# Designing a nanobody against a clostridial GntR protein

The target was the regulatory protein GntR, HTH, from Clostridia.

Target sequence: MLKFDPNIPVYLQIMEFLKKRIASGNLQPGEKLSSVREMAQMFGVNPNTIQRVLQELERENLIFTERGIGNFVTKDERVIAKMREEMAAKMIEDFIKSMNDIGFSDKEIIQLLEKKIKKEG

Starting nanobody, numbered sequentially along the chain: QVQLQESGGGLVQAGGSLRLSCAASGTILSLNRNGWYRQAPGKEREFVATIGIFSSTKYADSVKGRFTISRDNAKNTVYLQMNSLKPEDTAVYYCAVFENPYRPSGYWGQGTQVTVSS

The predicted pose of the binder on its target:
């Protein structure tokens, strides 16, 4: 069962979990999602939480609903690629800010990243 | 550290059945895509079956209707039920877990031999 951080709304954490799996290809374009009831059981949450998650993902065009059948990951790989790029941009932005906050210049950050990536190969 | 341990292989007559198991540690199978692959002598490793985090399944055309992939989340184990086995199913069968498909390696078991005699 997925463990939730009590300081963050549960529906946002489930959204992040699903978005990461869509971005990584663990949930494939066009893949069918479980029902609201089944997902609520899987995540240990109220079905209303899952309904909110699905509504938000559909608003972002990451899933679509086929009436009477269920919810599916978008087949539009461009939408998925854009989301992955946006997630990466946010992570980079937050990382740079955090490093600046503890006294690293942008130049030093680049040097550390190059060294770290090169060492890991 | 991720470890996958396959079991259940062996020698069986054509038309028979085997059930392969893959017990995982160091990863949670229900949070990742799992799969079975096989490699016959002199051939490239080929896809057999996959199960996603929402239990959606896909099968290679050559095994549809005869093989069934399933997962027991409590035991952290994925299974391949193989029915109506044919000599051409003879291969080493590998279990795989894909935590990050953009890192291409995945985690793989050591494989289990399945031999189907005519």
């Amino acid at each position: 069962m997925l463990k939730f951080d009590p300081n963050i709304p549960v529906y946002l954490q489930i959204m992040e979990f699903l978005k990461k799996r869509i971005a990584s290809g663990n949930l494939q374009p066009g893949e069918k999602l479980s029902s609201v009831r089944e997902m609520a059981q899987m995540f240990g949450v109220n079905p209303n939480t899952i309904q909110r998650v699905l509504q938000e993902l559909e608003r972002e065009n990451l899933i679509f609903t086929e009436r009477g059948i269920g919810n599916f990951v978008t087949k539009d790989e461009r939408v998925i690629a854009k989301m992955r790029e946006e997630m990466a941009a946010k992570m980079i932005e937050d990382f740079i800010k955090s490093m600046n906050d503890i006294g690293f210049s942008d130049k030093e950050i680049i040097q550390l990243l190059e060294k770290k990536i090169k060492k890991e190969g | 550290q991720v470890q996958l341990q396959e079991s259940g292989g062996g020698l069986v007559q054509a038309g028979g059945s085997l059930r392969l198991s893959c017990a995982a540690s160091g990863t949670i199978l229900s949070l990742n895509r799992n799969g079975w692959y096989r490699q016959a002598p002199g051939k490239e490793r080929e896809f057999v079956a996959t199960i996603g985090i929402f239990s959606s399944t896909k099968y290679a055309d050559s095994v549809k209707g005869r093989f069934t992939i399933s997962r027991d989340n409590a035991k952290n184990t994925v299974y391949l039920q193989m029915n109506s086995l044919k000599p051409e199913d003879t291969a080493v069968y590998y279990c795989a877990v894909f935590e990050n498909p953009y890192r291409p390696s995945g985690y793989w078991g050591q494989g289990t031999q399945v031999t189907v005699s005519s």

The structures and binding outcomes described here all came from prediction, and none was measured.

## The CDR loops along the target's F17 to M42 stretch

The first variant was L31G+P101A. In CDR1, the binder's L31 lay against target F17 and hydrogen-bonded through its backbone to target R21. In CDR3, P101 rested on target S24 and G25. The pair was predicted to leave binding essentially unchanged, so the starting design remained the reference, the design to beat. G31 kept the backbone bond but lost F17, and A101 only grazed S24. Neither original side chain seemed essential here.

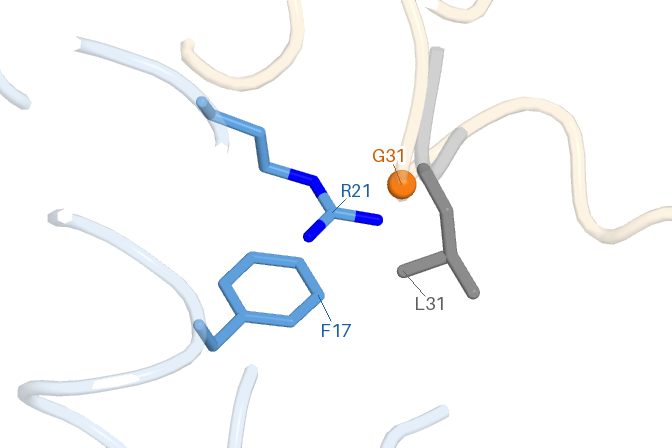
L31G near target F17 and R21, with the old side chain in gray, the new one in orange and target residues in blue. Dashes in these pictures mark polar contacts in a single prediction; the description keeps to bonds found in a majority of the models.

Next came R33→K+F54→L. The binder's R33, in CDR1, formed hydrogen bonds with target N26, leaned on target Q28 and made a salt bridge with target E31. Its F54, in CDR2, sat in a largely hydrophobic pocket formed by target L18, L27, L33, S34, M39 and M42. With these mutations, what the prediction showed was far looser binding. No reliable pose emerged, and the reference stayed. Lysine keeps the charge but lacks arginine's broad hydrogen-bonding group, while leucine is smaller than phenylalanine. Either difference could have mattered.

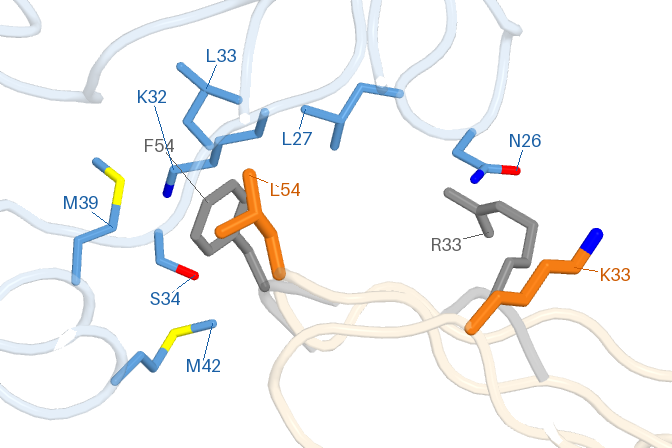
F54L and R33K, with target N26, L27, L33, M39 and M42.

L31→R+F54→I changed the binder's contact with target F17 and its pocket residue. For predicted binding, this was very harmful, and the complex could not be modelled with confidence. Because position 31 had tolerated glycine, suspicion fell on the loss of the aromatic ring, although arginine near target R21 might also have been repelled.

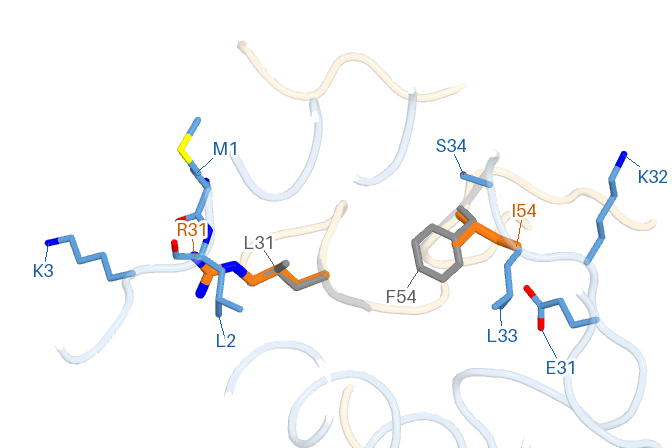
F54I and L31R laid onto the earlier design's pose, with target M1, L2, K3, L33 and S34.

R33→L+F54→W replaced the binder's partner for target E31 and again its pocket residue. When these were introduced, predicted binding weakened sharply, leaving no dependable pose. Leucine cannot form a salt bridge, and tryptophan may have been too bulky for the pocket.

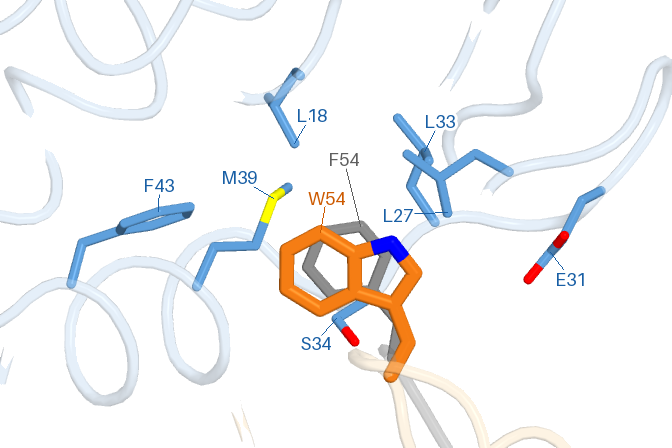
F54W, with target L18, L27, L33, M39 and F43.

I53→V+F54→V shortened neighbouring CDR2 side chains: I53, which touched target F17 and L27, and F54 in the pocket. The pair was predicted to weaken binding greatly, with no trustworthy placement on the target. Both residues stayed hydrophobic, which suggested that size and shape mattered too. The starting design was still the reference.

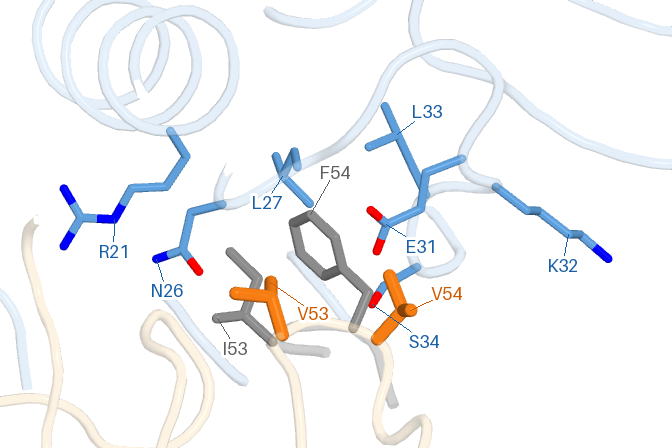
F54V and I53V, with target R21, N26, L27 and L33.

## Around target S24, N26 and E31

The variant S56→T+P101→L altered the binder's S56, which touched and hydrogen-bonded to target E31, and P101, over target S24 and G25. On introducing them, we saw tighter predicted binding, and this became the reference. T56 stayed against E31 without the hydrogen bond. L101 kept the proline's contacts and added a backbone-to-backbone hydrogen bond with S24. Proline has no amide hydrogen and restricts the chain, so replacing it plausibly allowed this pairing, though the threonine's share was not separated.

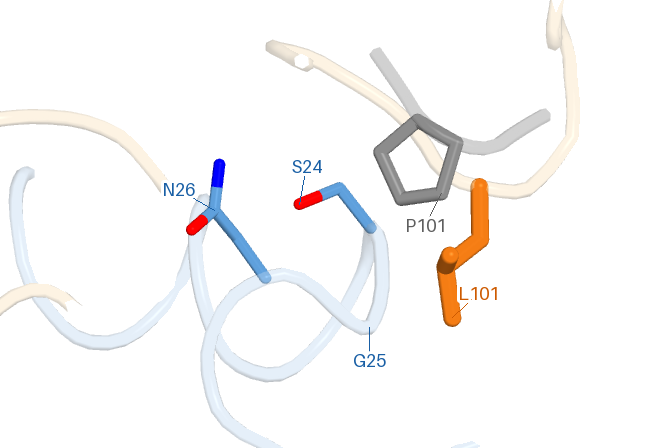
P101L beside target S24, G25 and N26.

I28→R+R33→G changed the binder's I28, a CDR1 residue that just brushed target M1, and R33, which engaged target N26, Q28 and E31. For expected binding, the combination was severely harmful and gave no credible pose. Glycine removed everything the arginine side chain had supplied, a likelier cause than the change at peripheral position 28.

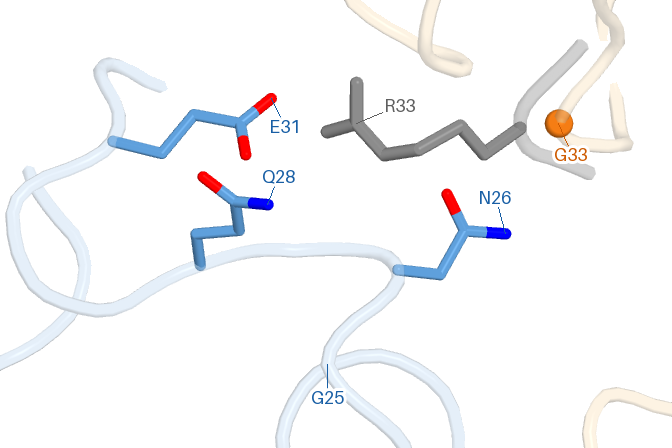
R33G, with target G25, N26, Q28 and E31.

R33→E+I53→V reversed the binder's charge facing target E31 and trimmed I53, which in this reference touched target L27. Once these were introduced, predicted binding fell steeply, and the pose was again unresolved. Glutamate could have repelled E31. However, the equally poor results with lysine, leucine and glycine pointed to a need for arginine itself, with the caveat that each came with another mutation.

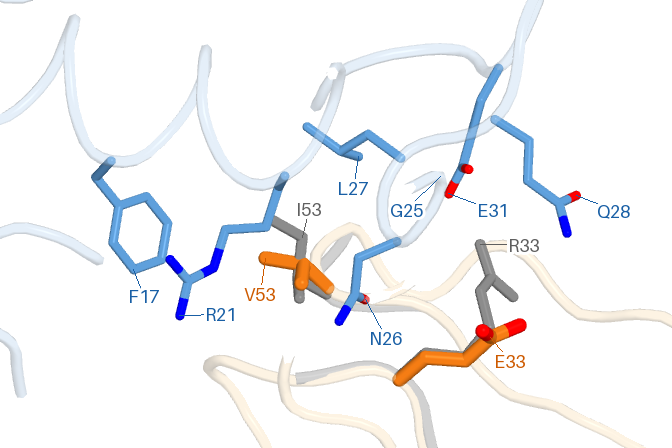
I53V and R33E laid onto the earlier design's pose, with target F17, N26, L27, Q28 and E31.

F54→P+L101→I altered the binder's pocket residue and the leucine paired with the backbone of target S24. The pair was predicted to weaken binding drastically, and no convincing complex formed in the model. Proline probably filled little of the pocket and may have distorted CDR2, masking any effect of the isoleucine.

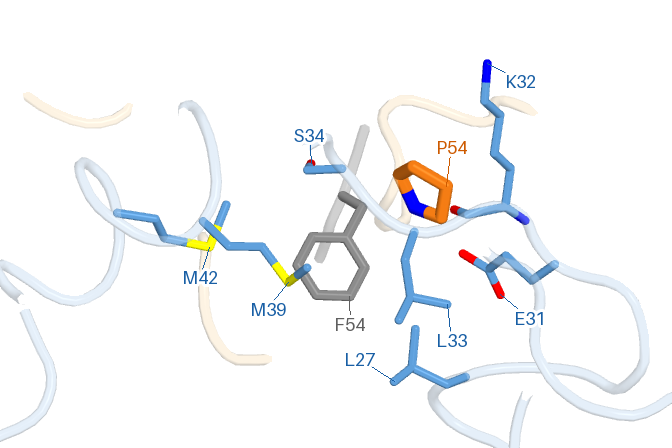
F54P laid onto the earlier design's pose, with target L27, L33, S34, M39 and M42.

K58→N+R103→Y replaced the binder's K58, in CDR2, which hydrogen-bonded to target Q28, and R103, in CDR3, which formed a salt bridge with target E120. What followed in the prediction was looser binding, so the reference was kept. N58 hardly reached Q28, and Y103 had no consistent contact. Long, positive side chains apparently suited these polar partners, but the cost could not be divided between them.

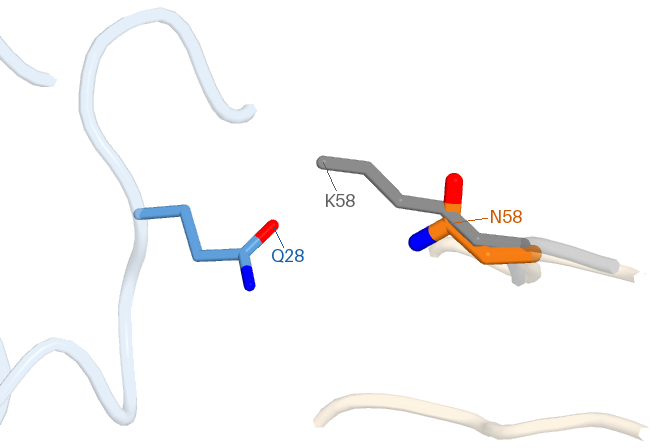
K58N next to target Q28.

## CDR3 and the helix ending at target S24

L29→I+L101→P changed a binder CDR1 residue with no persistent target contact and restored proline where leucine had touched target G25 and paired with S24. For predicted binding, this was harmful, and the variant was dropped. I29 remained out of contact, while P101 touched S24 but lost the backbone bond. This supported the idea that leucine had driven the earlier gain, though an indirect effect of I29 remained possible.

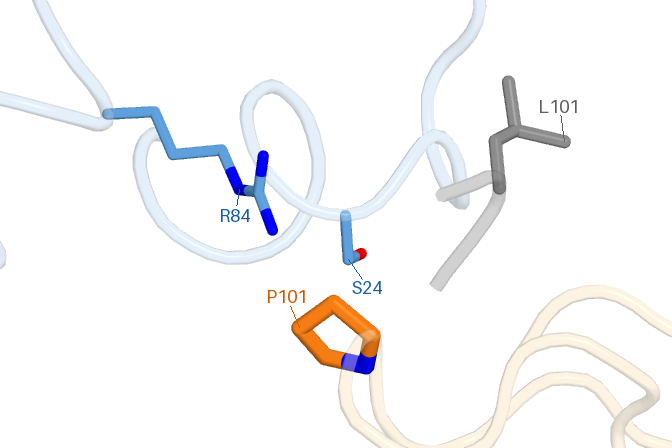
L101P, with the old binder laid onto the new pose, near target S24 and R84.

F54→W+N100→L enlarged the binder's pocket residue and replaced a CDR3 asparagine that only skimmed target S24. With these introduced, predicted binding became much weaker, and no pose was reliable. Tryptophan had now fared badly beside two different partner mutations. Since the smaller replacements had too, the pocket seemed closely matched to phenylalanine.

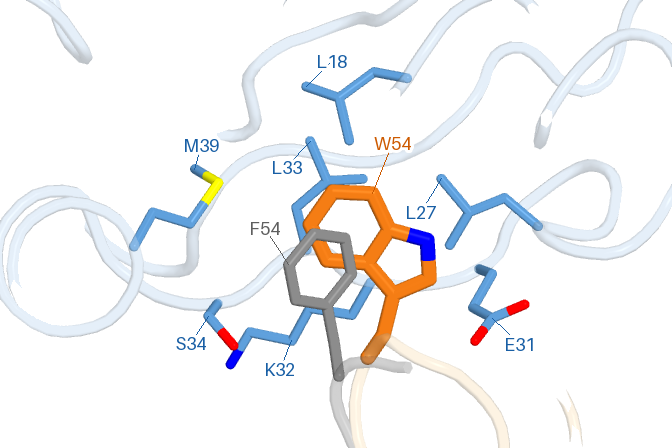
F54W laid onto the earlier design's pose, with target L18, L27, L33, S34 and M39.

F98→L+E99→I changed the binder's F98, whose backbone hydrogen-bonded to target N26, and E99, which lightly touched target S24 and N26. The mutations were predicted to strengthen binding, and both entered the new reference. L98 kept the backbone bond, and I99 made the same faint contacts as the glutamate. The contacts therefore did not explain the gain. A better-suited CDR3 conformation was one possibility.

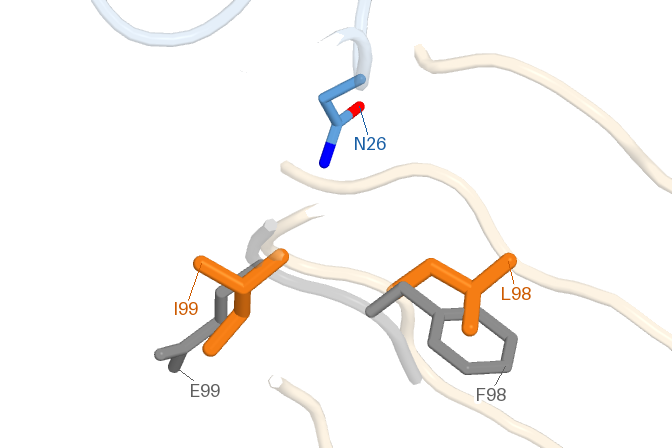
F98L and E99I near target N26.

## The edges of the site, near target F17, E31 and E77

L31→G+T56→N removed the binder's leucine from target F17 and replaced the threonine lying against target E31. When we introduced these, the model gave looser binding, and the reference stood. G31 retained only its backbone bond to target R21. N56 touched E31 and hydrogen-bonded both to it and to the backbone of target K32, while binder N32 gained a bond to target N26. These extra hydrogen bonds did not add up to a better design. Since L31→G had been tolerated earlier, asparagine may have been responsible, or the F17 contact may have mattered more in this background.

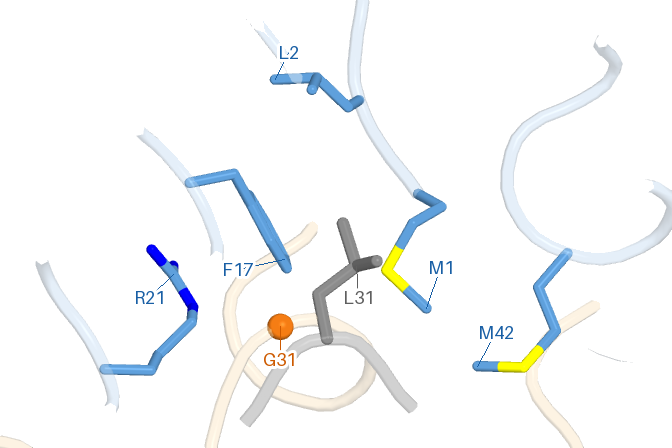
L31G, with target M1, L2, F17, R21 and M42.

S55→G+Y102→R changed a binder CDR2 serine that had no lasting target contact and a CDR3 tyrosine that rested on target S24. For predicted binding, this was beneficial, and the variant became the reference. G55 remained out of contact. R102 kept the contact with S24, paired with its backbone, hydrogen-bonded to the backbone of target A23 and formed a salt bridge with target E77. It also lay against target R84, despite their like charges. Elsewhere, binder N32 bonded to target N26, and binder I53 gained contact with target R21 and M42. Arginine's reach and charge offered the most direct explanation, although glycine may have helped CDR2 settle.

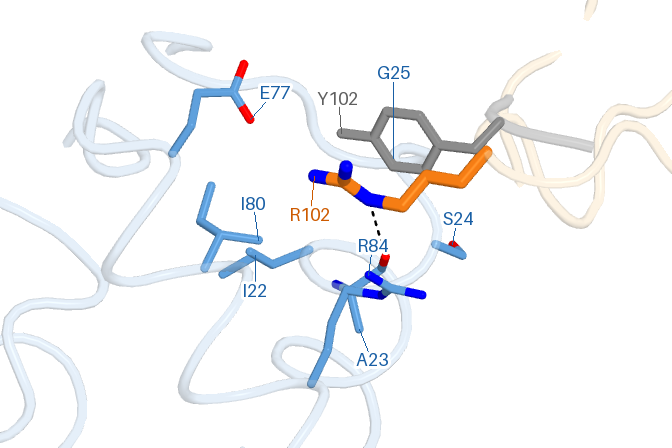
Y102R, with target A23, S24, E77, I80 and R84.

L31→S+N100→Q replaced the binder's leucine on target F17 and the asparagine that now sat against target S24. With this pair in the binder, predicted binding weakened, and the reference was retained. S31 kept the contacts with target F17 and R21 and bonded to the backbone of target M1, and binder T56 bonded to the backbone of target K32. However, Q100 scarcely met S24, binder I28 lost its packing on M1, and binder I53 lost R21 and M42. The new polar bonds apparently did not repay the lost packing.

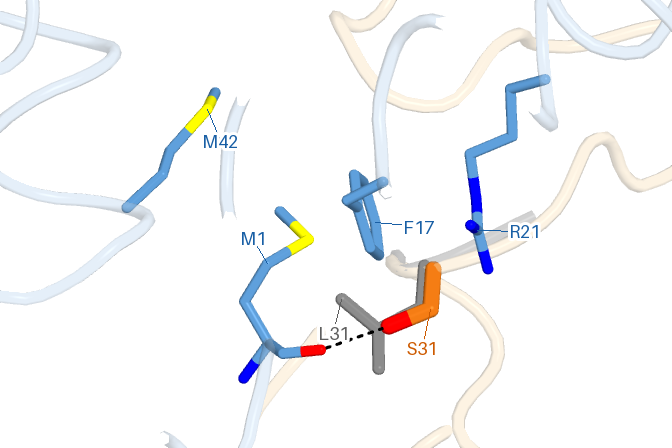
L31S, with target M1, F17, R21 and M42.

## The whole interface

The best design carried S55→G+S56→T+F98→L+E99→I+P101→L+Y102→R. It was predicted to bind far better than the start, with moderate confidence in the modelled interface.

Final sequence: QVQLQESGGGLVQAGGSLRLSCAASGTILSLNRNGWYRQAPGKEREFVATIGIFGTTKYADSVKGRFTISRDNAKNTVYLQMNSLKPEDTAVYYCAVLINLRRPSGYWGQGTQVTVSS

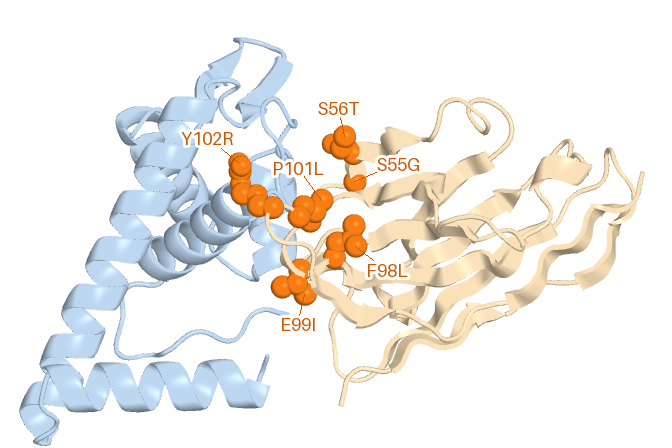
The final complex, with the target in pale blue, the binder in pale orange and side chains that differ from the start as orange spheres.

The predictions favored a binder built around F54, filling the target's hydrophobic pocket with I53 alongside, and R33, engaging target N26, Q28 and E31. Every variant that changed F54 or R33 fared far worse, even with conservative replacements, though neither was mutated alone. Around that core, they favored keeping binder L31 against target F17, T56 against target E31 and the long K58 reaching target Q28. R103 was also best left in place, although its salt bridge did not appear in the final model.

In CDR3, the predictions favored backbone hydrogen bonds to target S24 and N26, with leucine at 98, isoleucine at 99, asparagine at 100 and leucine rather than proline at 101. Arginine at 102 extended the interface to target E77. They argued against resizing the pocket residue, replacing the arginine at 33 or trading packing for extra hydrogen bonds at the edges.